Scientist: The target is a WYL domain-containing protein from Candidatus Aeolococcaceae: MPTHDVTRVIESAVGERQVLRVTYAALDGTTATIEVEPLAIRFNKSKHRVLWVWSRRHGHVEELLWDGIEGAVPTGENFAPRPWIEPES

The starting antibody Fv, numbered sequentially along each chain, is: VH: QVQLVQSGAEVKKPGSSVKVSCKASGGSFSSYGISWVRQAPGQGLEWMGGIITILGTANYAQKFQGRVTITADESTSTAYMELSSLRSEDTAVYYCARSSYAFDPWLSIWGQGTMVTVSS VL: DIQMTQSPSTLSASVGDRVTITCRASRDIDFLLAWYQQKPGKAPKLLIYLADDLESGVPSRFSGSGSGTEFTLTISSLQPDDFATYYCQQFKDQTLLTFGGGTKVEIK

Co-folded model of the target and the binder:
Amino acid sequence: MPTHDVTRVIESAVGERQVLRVTYAALDGTTATIEVEPLAIRFNKSKHRVLWVWSRRHGHVEELLWDGIEGAVPTGENFAPRPWIEPES
Amino acid sequence: QVQLVQSGAEVKKPGSSVKVSCKASGGSFSSYGISWVRQAPGQGLEWMGGIITILGTANYAQKFQGRVTITADESTSTAYMELSSLRSEDTAVYYCARSSYAFDPWLSIWGQGTMVTVSS
Amino acid sequence: DIQMTQSPSTLSASVGDRVTITCRASRDIDFLLAWYQQKPGKAPKLLIYLADDLESGVPSRFSGSGSGTEFTLTISSLQPDDFATYYCQQFKDQTLLTFGGGTKVEIK
């Protein structure tokens, strides 16, 4: 679960379209660092809080489980708005 | 344990403005949405608008567009709601409210309310 | 704009009764609904969020159900402390957090 400080970084990055380097804990206990364009903070169909991102490594929209986010650092780059469609619930 | 403390009751004349303050104490102010909700005597709850304090972006219900201004001051942990061109119909209790956690839009923490009376 | 319609507007009940209050949305809001209780002269109090999740400290006799456009708040066995007005609120559209018109629960 992200700390208050990490939460503030993510919220600012969503609002200001800042590229983030996110430290993410997978369910198998491994941790990965990924570069993402944070798009929105929402609830998924299972009522879990998620960060919708464009993954720069994978080149598509992904959801990151909020509780799996362990860190977030702005890269110093901003991104242009992308056309994406938020999934209907 | 965050508490929201509002400014005191006000009596205003039609055509004037009122500015109600809402101070957060006992916890963080940044990154939270603050909503303003009013309730006329004997009536239901009416959402007026809200602000995300770190972003400074306010949203207003259409009914109040052009008459309401919602702002926040992070340095004093205080949000403000200003309603202009007051009418007798604006007589109500005005609440500020927010969530316990960032980006939760439901209102778990409420101020005590501020009675604003508009009398001619 | 998403409109929220509560029914009934007033409900008379006795201690021990099972009370059901309905909230209907003008369009699909998934499970993005909260319920509040308000007593005269007091600020509203959150009871339920995300349609059926009970807020900490709220008695287990309160429950929520529904998704899409139809939602219910149930009090399984009404207590004297439960005579109050109840409001639903949608947050599907986070730029306009619409409340229902309220349901007043009175002593029969």
């Amino acid at each position: 679960m992200p700390t208050h400080d990490v939460t503030r970084v993510i919220e600012s990055a969503v609002g200001e379209r800042q590229v983030l380097r996110v430290t993410y804990a997978a369910l198998d206990g491994t941790t990965a660092t990924i570069e993402v364009e944070p798009l929105a903070i929402r609830f998924n169909k299972s009522k879990h809080r998620v960060l919708w991102v464009w993954s720069r490594r994978h080149g598509h929209v992904e959801e990151l489980l909020w509780d799996g986010i362990e860190g977030a650092v702005p890269t110093g780059e901003n991104f242009a708005p992308r056309p994406w469609i938020e999934p209907e619930s | 344990q965050v508490q929201l403390v509002q400014s005191g009751a006000e009596v205003k004349k039609p055509g004037s403005s009122v500015k109600v303050s809402c101070k957060a104490s006992g916890g963080s102010f940044s990154s939270y949405g603050i909503s303003w909700v009013r309730q006329a005597p004997g009536q239901g709850l009416e959402w007026m608008g809200g602000i995300i304090t770190i972003l400074g972006t306010a949203n207003y219900a259409q009914k109040f567009q052009g008459r309401v201004t919602i702002t926040a001051d992070e340095s004093t942990s205080t949000a403000y709601m200003e309603l202009s061109s007051l009418r007798s119909e604006d007589t109500a209790v005005y609440y500020c409210a927010r969530s316990s956690y960032a980006f939760d839009p439901w209102l778990s923490i409420w101020g005590q309310g501020t009675m604003v009376t508009v009398s001619s | 704009d998403i409109q929220m319609t509560q029914s009934p507007s007033t409900l008379s009940a006795s201690v021990g009764d099972r009370v059901t209050i309905t909230c209907r949305a003008s369009r699909d809001i998934d499970f993005l609904l909260a319920w509040y209780q308000q007593k005269p002269g007091k600020a509203p109090k959150l009871l339920i969020y995300l349609a059926d999740d009970l807020e900490s400290g709220v008695p287990s006799r309160f429950s929520g159900s529904g998704s899409g456009t139809e939602f219910t708040l149930t009090i399984s066995s009404l207590q004297p402390d439960d005579f109050a007005t109840y409001y639903c609120q949608q947050f599907k559209d986070q730029t306009l957090l619409t409340f229902g018109g309220g349901t007043k629960v009175e002593i029969k």

Colleague: All structures and outcomes here are computed rather than measured, with each effect coming from a comparison of predicted interfaces.

Scientist: What happens with VH I54L and L55F in CDR-H2, plus VL D52E in CDR-L2?

Colleague: Predicted affinity is lower. Neither the starting design nor this variant has a reliable placement on the target, so contacts cannot explain the drop. The starting design remains the parent, the best so far on which each step builds.

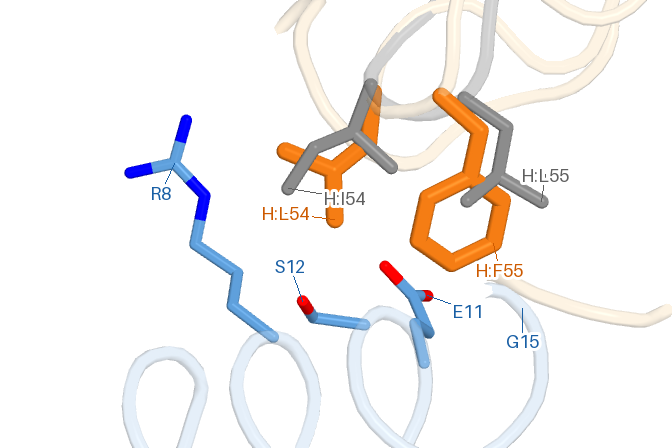
VH I54L and L55F near target R8, E11 and S12, with old side chains gray, new ones orange and target residues blue. The close-ups each come from a single predicted structure, whose polar contacts are dashed; the discussion ignores those that don't recur across predictions.

Scientist: And VH S30Y in CDR-H1, with VL L50F and D53S in CDR-L2?

Colleague: That variant is predicted to bind more weakly. Adding aromatic rings and removing a negative charge leaves the binding mode unresolved, and the parent stays.

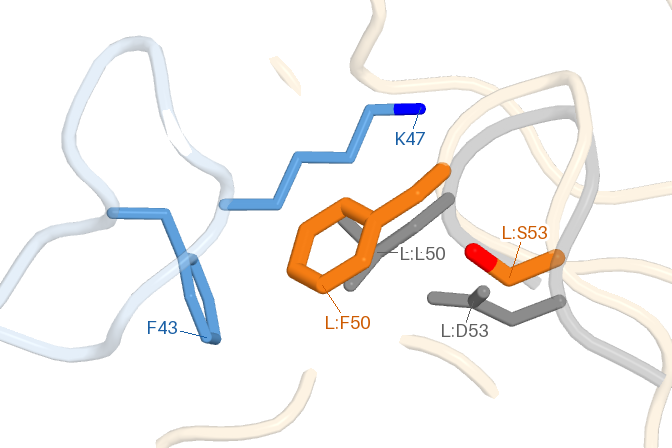
VL L50F and D53S with target F43 and K47.

Scientist: How about VH S28G, Y32T and D104E, with VL D52P?

Colleague: Predicted affinity is again lower. These mutations span CDR-H1, CDR-H3 and CDR-L2, but yield no dependable interface to interpret. None is kept.

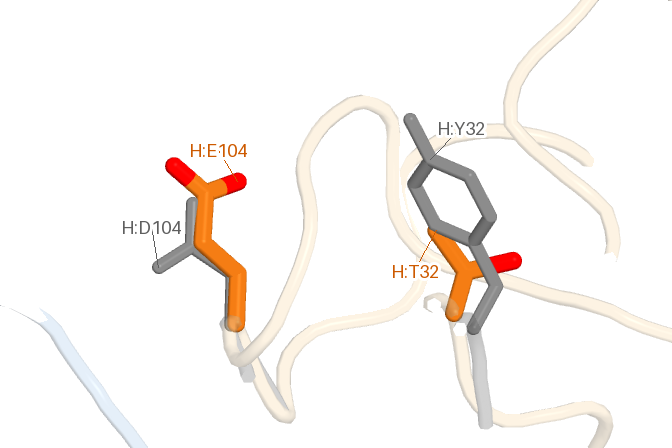
VH D104E and Y32T, with the parent overlaid on the variant's pose.

Scientist: What does VH F103L do alone, in CDR-H3?

Colleague: The design is predicted to bind more tightly, and it now has a well-defined placement. VH L103 nestles against target T7, R49 and W66, with a backbone hydrogen bond to R49. Leucine is still hydrophobic but smaller than phenylalanine, so it probably fits a space that the ring cannot. This becomes the parent.

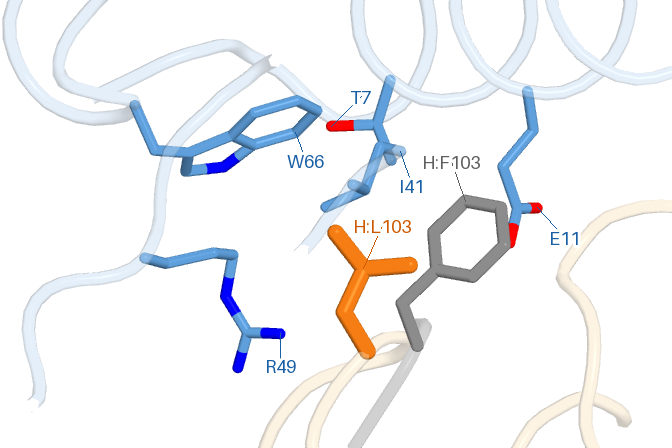
VH F103L among target T7, E11, I41, R49 and W66.

Scientist: And VH L103Y at that same position?

Colleague: Predicted affinity is lower. The placement that put leucine against target T7, R49 and W66 becomes uncertain. Both phenylalanine and tyrosine fare worse here, suggesting that an aromatic ring is too bulky or the wrong shape. Leucine stays.

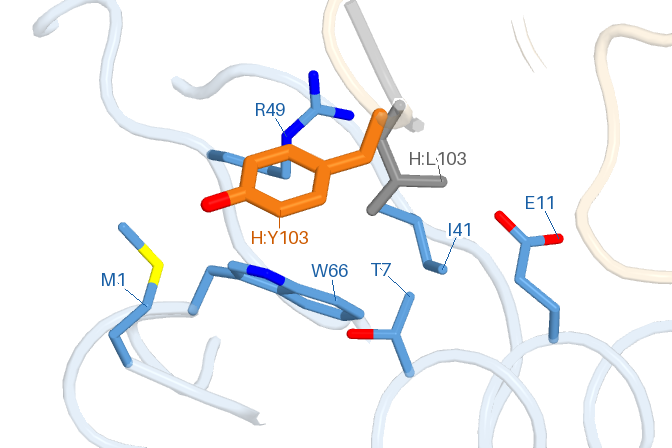
VH L103Y with target T7, R49 and W66.

Scientist: What about VH S28T, Y32L, L103F and P105E together?

Colleague: This variant is predicted to bind far more weakly, and it has no clear binding mode. In the parent, VH Y32 touches and hydrogen-bonds to target H4, while VH S28 and P105 make no consistent contact. The ring's return at VH 103 is a likely contributor, though this step cannot apportion the loss. The parent is unchanged.

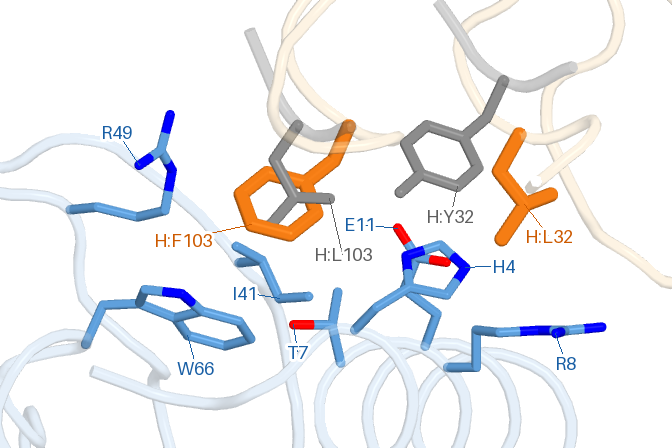
VH L103F and Y32L near target H4, T7, R49 and W66.

Scientist: What comes of VH I54L with VL D30I, L32Y and D53P?

Colleague: Predicted affinity is much higher, and all four mutations carry forward. In CDR-L1, VL L32 touches only target F43, whereas VL Y32 lies against R42, F43 and E86, hydrogen-bonding to E86 and the F43 backbone. VL D30 grazes target K45, but VL I30 rests on E86 and E88, where an uncharged side chain plausibly suits the acidic surroundings.

VL D53P trades a salt bridge with target K47 for packing against it. VH L54 keeps isoleucine's contacts with target H4, T7 and R8 and its backbone hydrogen bond to E11, but not the packing against E11. Elsewhere, VL K92 gains a backbone hydrogen bond to target R42, VH Y32 stops packing against H4, and VL D28 nears the like-charged E88. The richer CDR-L1 contacts may explain the gain, but no mutation is isolated.

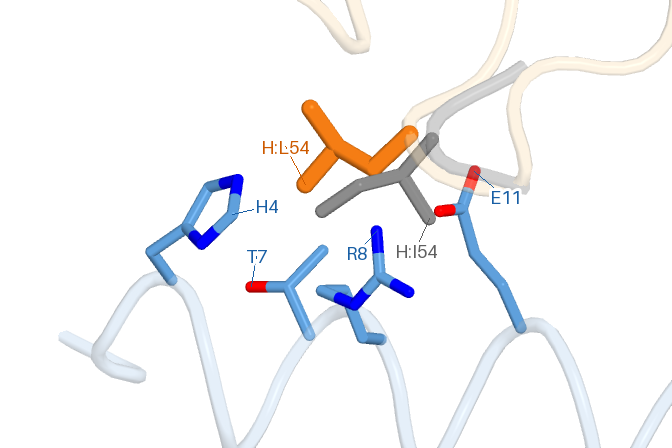
VH I54L beside target H4, T7, R8 and E11.

Scientist: And VH Y101E, with VL K92N and Q94Y in CDR-L3?

Colleague: The result is predicted to bind more tightly and becomes the parent. VL N92 keeps the backbone hydrogen bond to target R42 and adds one from its side chain. Removing lysine's positive charge beside an arginine may also help. VL Y94, like the glutamine, only brushes target I41 and R42, and now F43 too. VH Y101E gives up contact with target M1 and R49, a loss the combination tolerates.

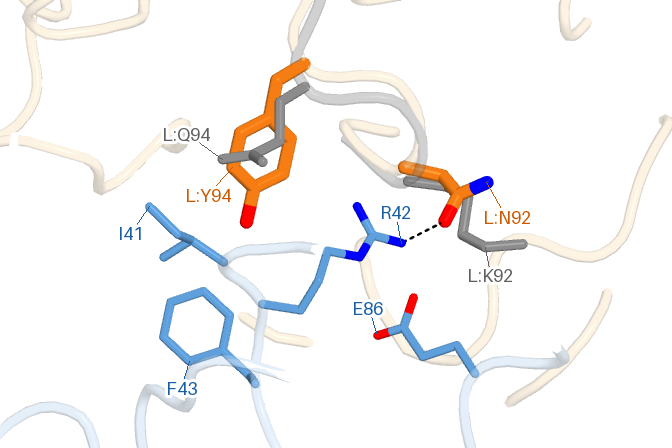
VL K92N and Q94Y with target I41, R42, F43 and E86.

Scientist: How do VH G33A and T53I fare with VL P53D?

Colleague: Predicted affinity is much lower, so the parent stays. VL D53 recovers its salt bridge with target K47, but VH I53 loses threonine's contact with E11. VH L54 also loses its backbone hydrogen bond to E11, and VL I30 leaves target E88. VH 33 makes no lasting contact either way. The salt bridge apparently cannot offset these losses.

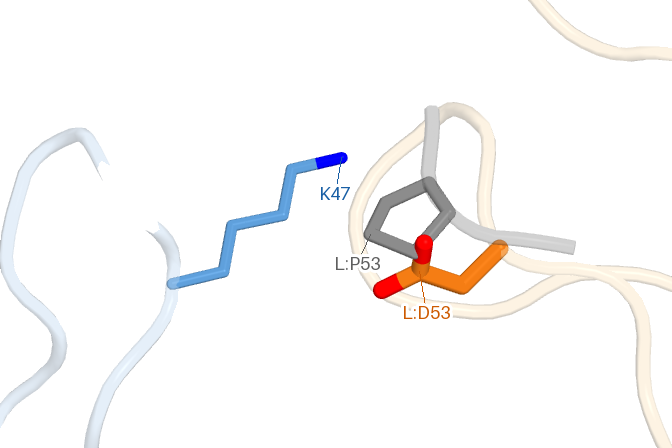
VL P53D beside target K47.

Scientist: What about VL F31Y, L50V and N92Q?

Colleague: That combination is predicted to bind far more weakly. VL F31 lies against target F43, N44, K47 and S89. Tyrosine exchanges S89 for K45 and adds hydrogen bonds to the target backbone from F43 to K45. VL V50 keeps leucine's contacts with target F43 and K47, and VH S31 gains a hydrogen bond to H4.

The longer VL Q92 still hydrogen-bonds to target R42 but loses the backbone bond. That may matter, although the contacts do not fully explain so large a drop. Nothing carries forward.

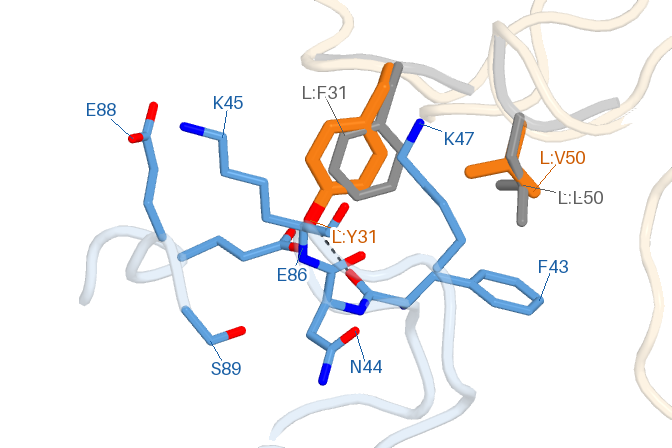
VL F31Y and L50V near target F43, N44, K45 and K47.

Scientist: And VH L55N with VL F31N and Y32Q?

Colleague: Predicted affinity is far lower, and the placement becomes unreliable. In the parent, VH L55 covers target E11 and S12, while both VL rings meet F43 and VL Y32 hydrogen-bonds to R42 and E86. Amides can form hydrogen bonds, but probably cannot replace those broad packing surfaces. The parent stands.

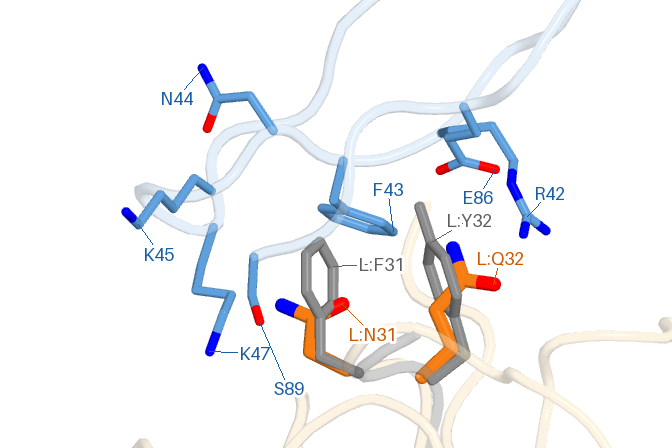
VL Y32Q and F31N overlaid on the parent's pose, with target R42, F43, N44 and E86.

Scientist: What follows from VH D104G with VL I30V and Y32W?

Colleague: The variant is predicted to bind much more weakly and is dropped. It has no settled position, so only the parent offers clues. Glycine cannot make the salt bridge from VH D104 to target R49, and valine offers less surface to target E86 and E88. Tryptophan is aromatic, but it is larger than tyrosine and lacks its hydroxyl.

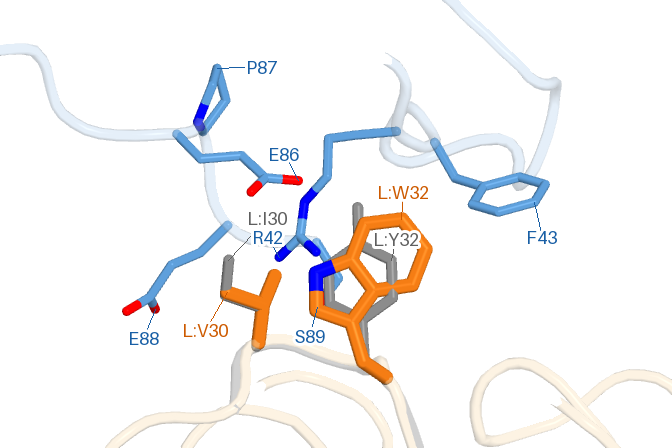
VL Y32W and I30V overlaid on the parent's pose, near target R42, F43, E86 and E88.

Scientist: How about VH L55Q with VL F31Q and L50H?

Colleague: Predicted affinity is much lower, with no trustworthy binding mode. Each mutation makes a hydrophobic contact residue more polar. That could weaken the VH packing at target E11 and S12 and the VL packing around F43 and K47. The parent is retained.

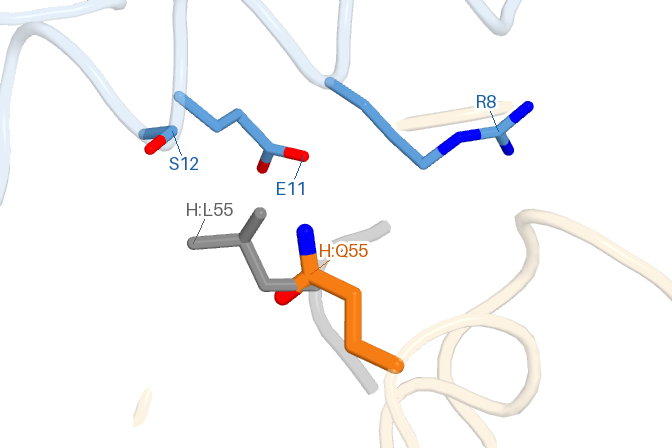
VH L55Q superimposed on the parent's pose, with target R8, E11 and S12.

Scientist: And VH L54K and L103I, with VL D28N and L50H?

Colleague: This design is predicted to bind far more weakly and is set aside. Its placement is uncertain. VL D28N removes a negative charge near target E88, which might help alone. However, VH L54K brings a positive charge to a position touching target R8, VH L103I moves the branch point at a shape-sensitive site, and VL L50H alters a contact with target F43 and K47. Any of those could contribute.

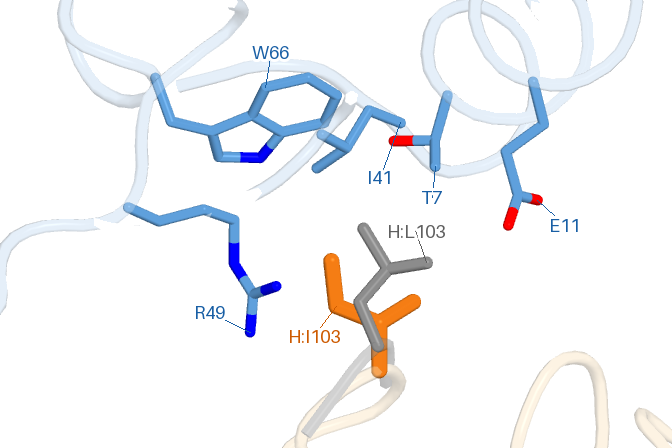
VH L103I overlaid on the parent's pose, among target T7, E11, R49 and W66.

Scientist: What do VH T53V and L55Y do with VL L50A and F91L?

Colleague: Predicted affinity is far lower, and the interface is no longer well defined. The VH mutations remove a hydroxyl and add bulk beside target E11, while VL A50 has less reach toward F43 and K47. VL F91 only skims target R42, making it a less obvious cause. The parent stays.

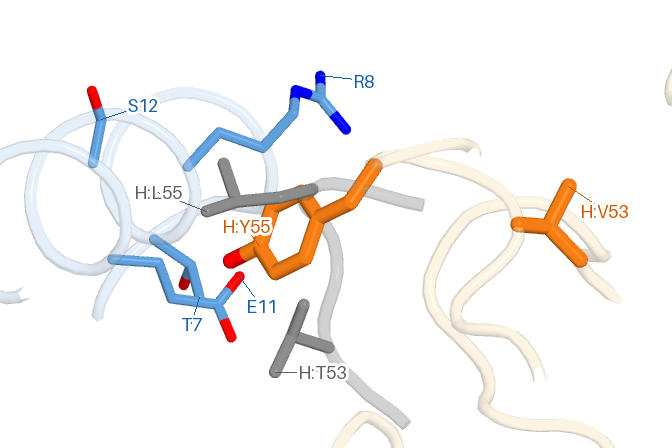
VH L55Y and T53V superimposed on the parent's pose, near target T7, R8, E11 and S12.

Scientist: What about VH D104Y with VL I30K and Y32L?

Colleague: The variant is predicted to bind much more weakly. VH Y104 replaces the salt bridge to target R49 with packing against F43 and R49, and VL K30 swaps packing for a salt bridge to target E86. VL L32 holds none of tyrosine's contacts, and VL N92 loses its hydrogen bonds to target R42.

VH L103 gains contact with target I41, and VL Y94 engages R42 and the F43 backbone. These additions seem unable to replace the lost network, and the mutations are dropped.

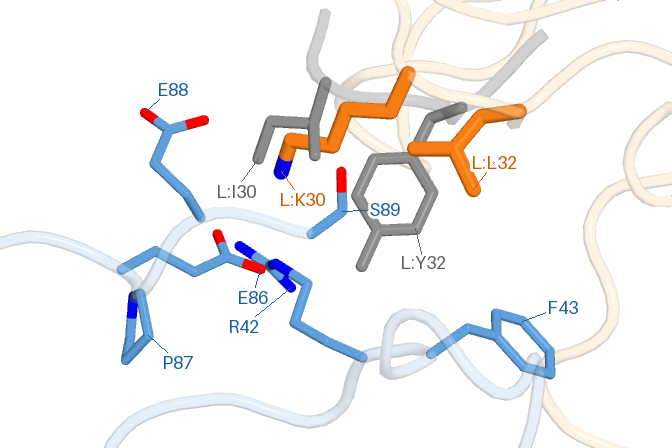
VL I30K and Y32L with target R42, F43, E86 and E88.

Scientist: And VH Y32H and W106F, with VL Y32F and L50G?

Colleague: Predicted affinity is much lower, and no reliable placement emerges. VL Y32F removes the hydroxyl available to target R42, E86 and the F43 backbone. VH W106F and VL L50G both shrink residues that touch F43, while VH Y32 has no regular contact in this parent. Lost hydrogen bonding and thinner packing are both plausible causes. The parent is kept.

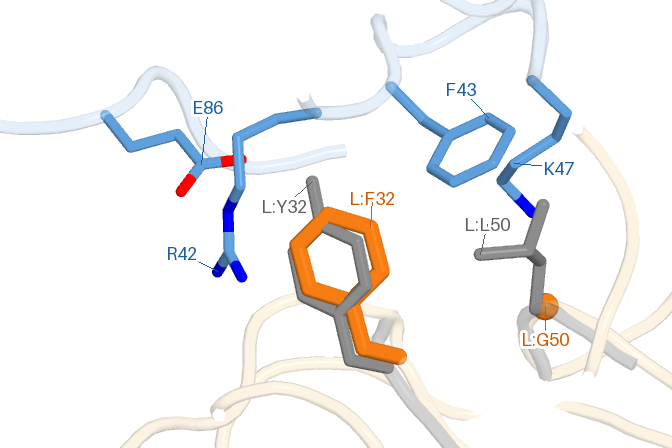
VL Y32F and L50G overlaid on the parent's pose, beside target R42, F43, K47 and E86.

Scientist: Which design comes out best overall?

Colleague: It carries VH I54L, Y101E and F103L with VL D30I, L32Y, D53P, K92N and Q94Y. Its interface is confidently modelled, and its predicted affinity is much higher than the starting design's: VH: QVQLVQSGAEVKKPGSSVKVSCKASGGSFSSYGISWVRQAPGQGLEWMGGIITLLGTANYAQKFQGRVTITADESTSTAYMELSSLRSEDTAVYYCARSSEALDPWLSIWGQGTMVTVSS VL: DIQMTQSPSTLSASVGDRVTITCRASRDIIFYLAWYQQKPGKAPKLLIYLADPLESGVPSRFSGSGSGTEFTLTISSLQPDDFATYYCQQFNDYTLLTFGGGTKVEIK

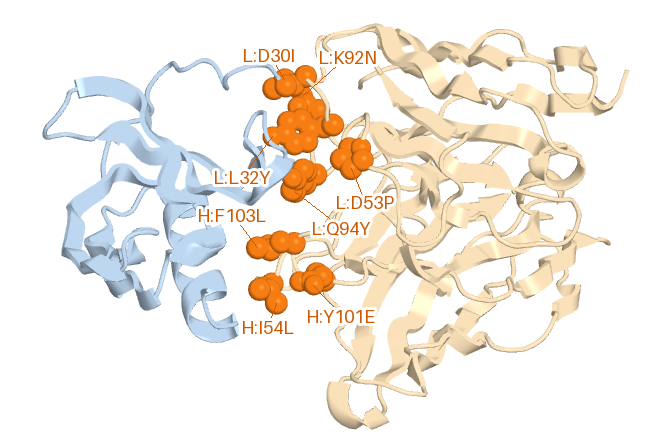
The whole complex, with the target pale blue, the binder pale orange and side chains that differ from the start as orange spheres.

Scientist: So what does this target want from a binder?

Colleague: The predictions favor leucine at VH 103, against target T7, E11, R49 and W66. That is the only preference isolated by single mutations, and the rest are inferred from combinations.

Along the target helix from H4 to S12, they favor VH T53 followed by leucines at VH 54 and 55. Around target F43 and K47, they favor substantial hydrophobic side chains: VL F31 and L50 meet both, and VH W106 meets F43. VL Y32 supplies a ring and a hydroxyl for target R42, F43 and E86, while VL I30 offers an uncharged surface to E86 and E88. The short amide of VL N92 suits target R42, and acidic VH D104 and VL D52 pair with target R49 and K47 respectively.

The predictions argue against phenylalanine or tyrosine at VH 103, smaller or more polar replacements at the hydrophobic contacts, and combinations that gain a salt bridge or hydrogen bond while losing the backbone bonds to target E11 or R42.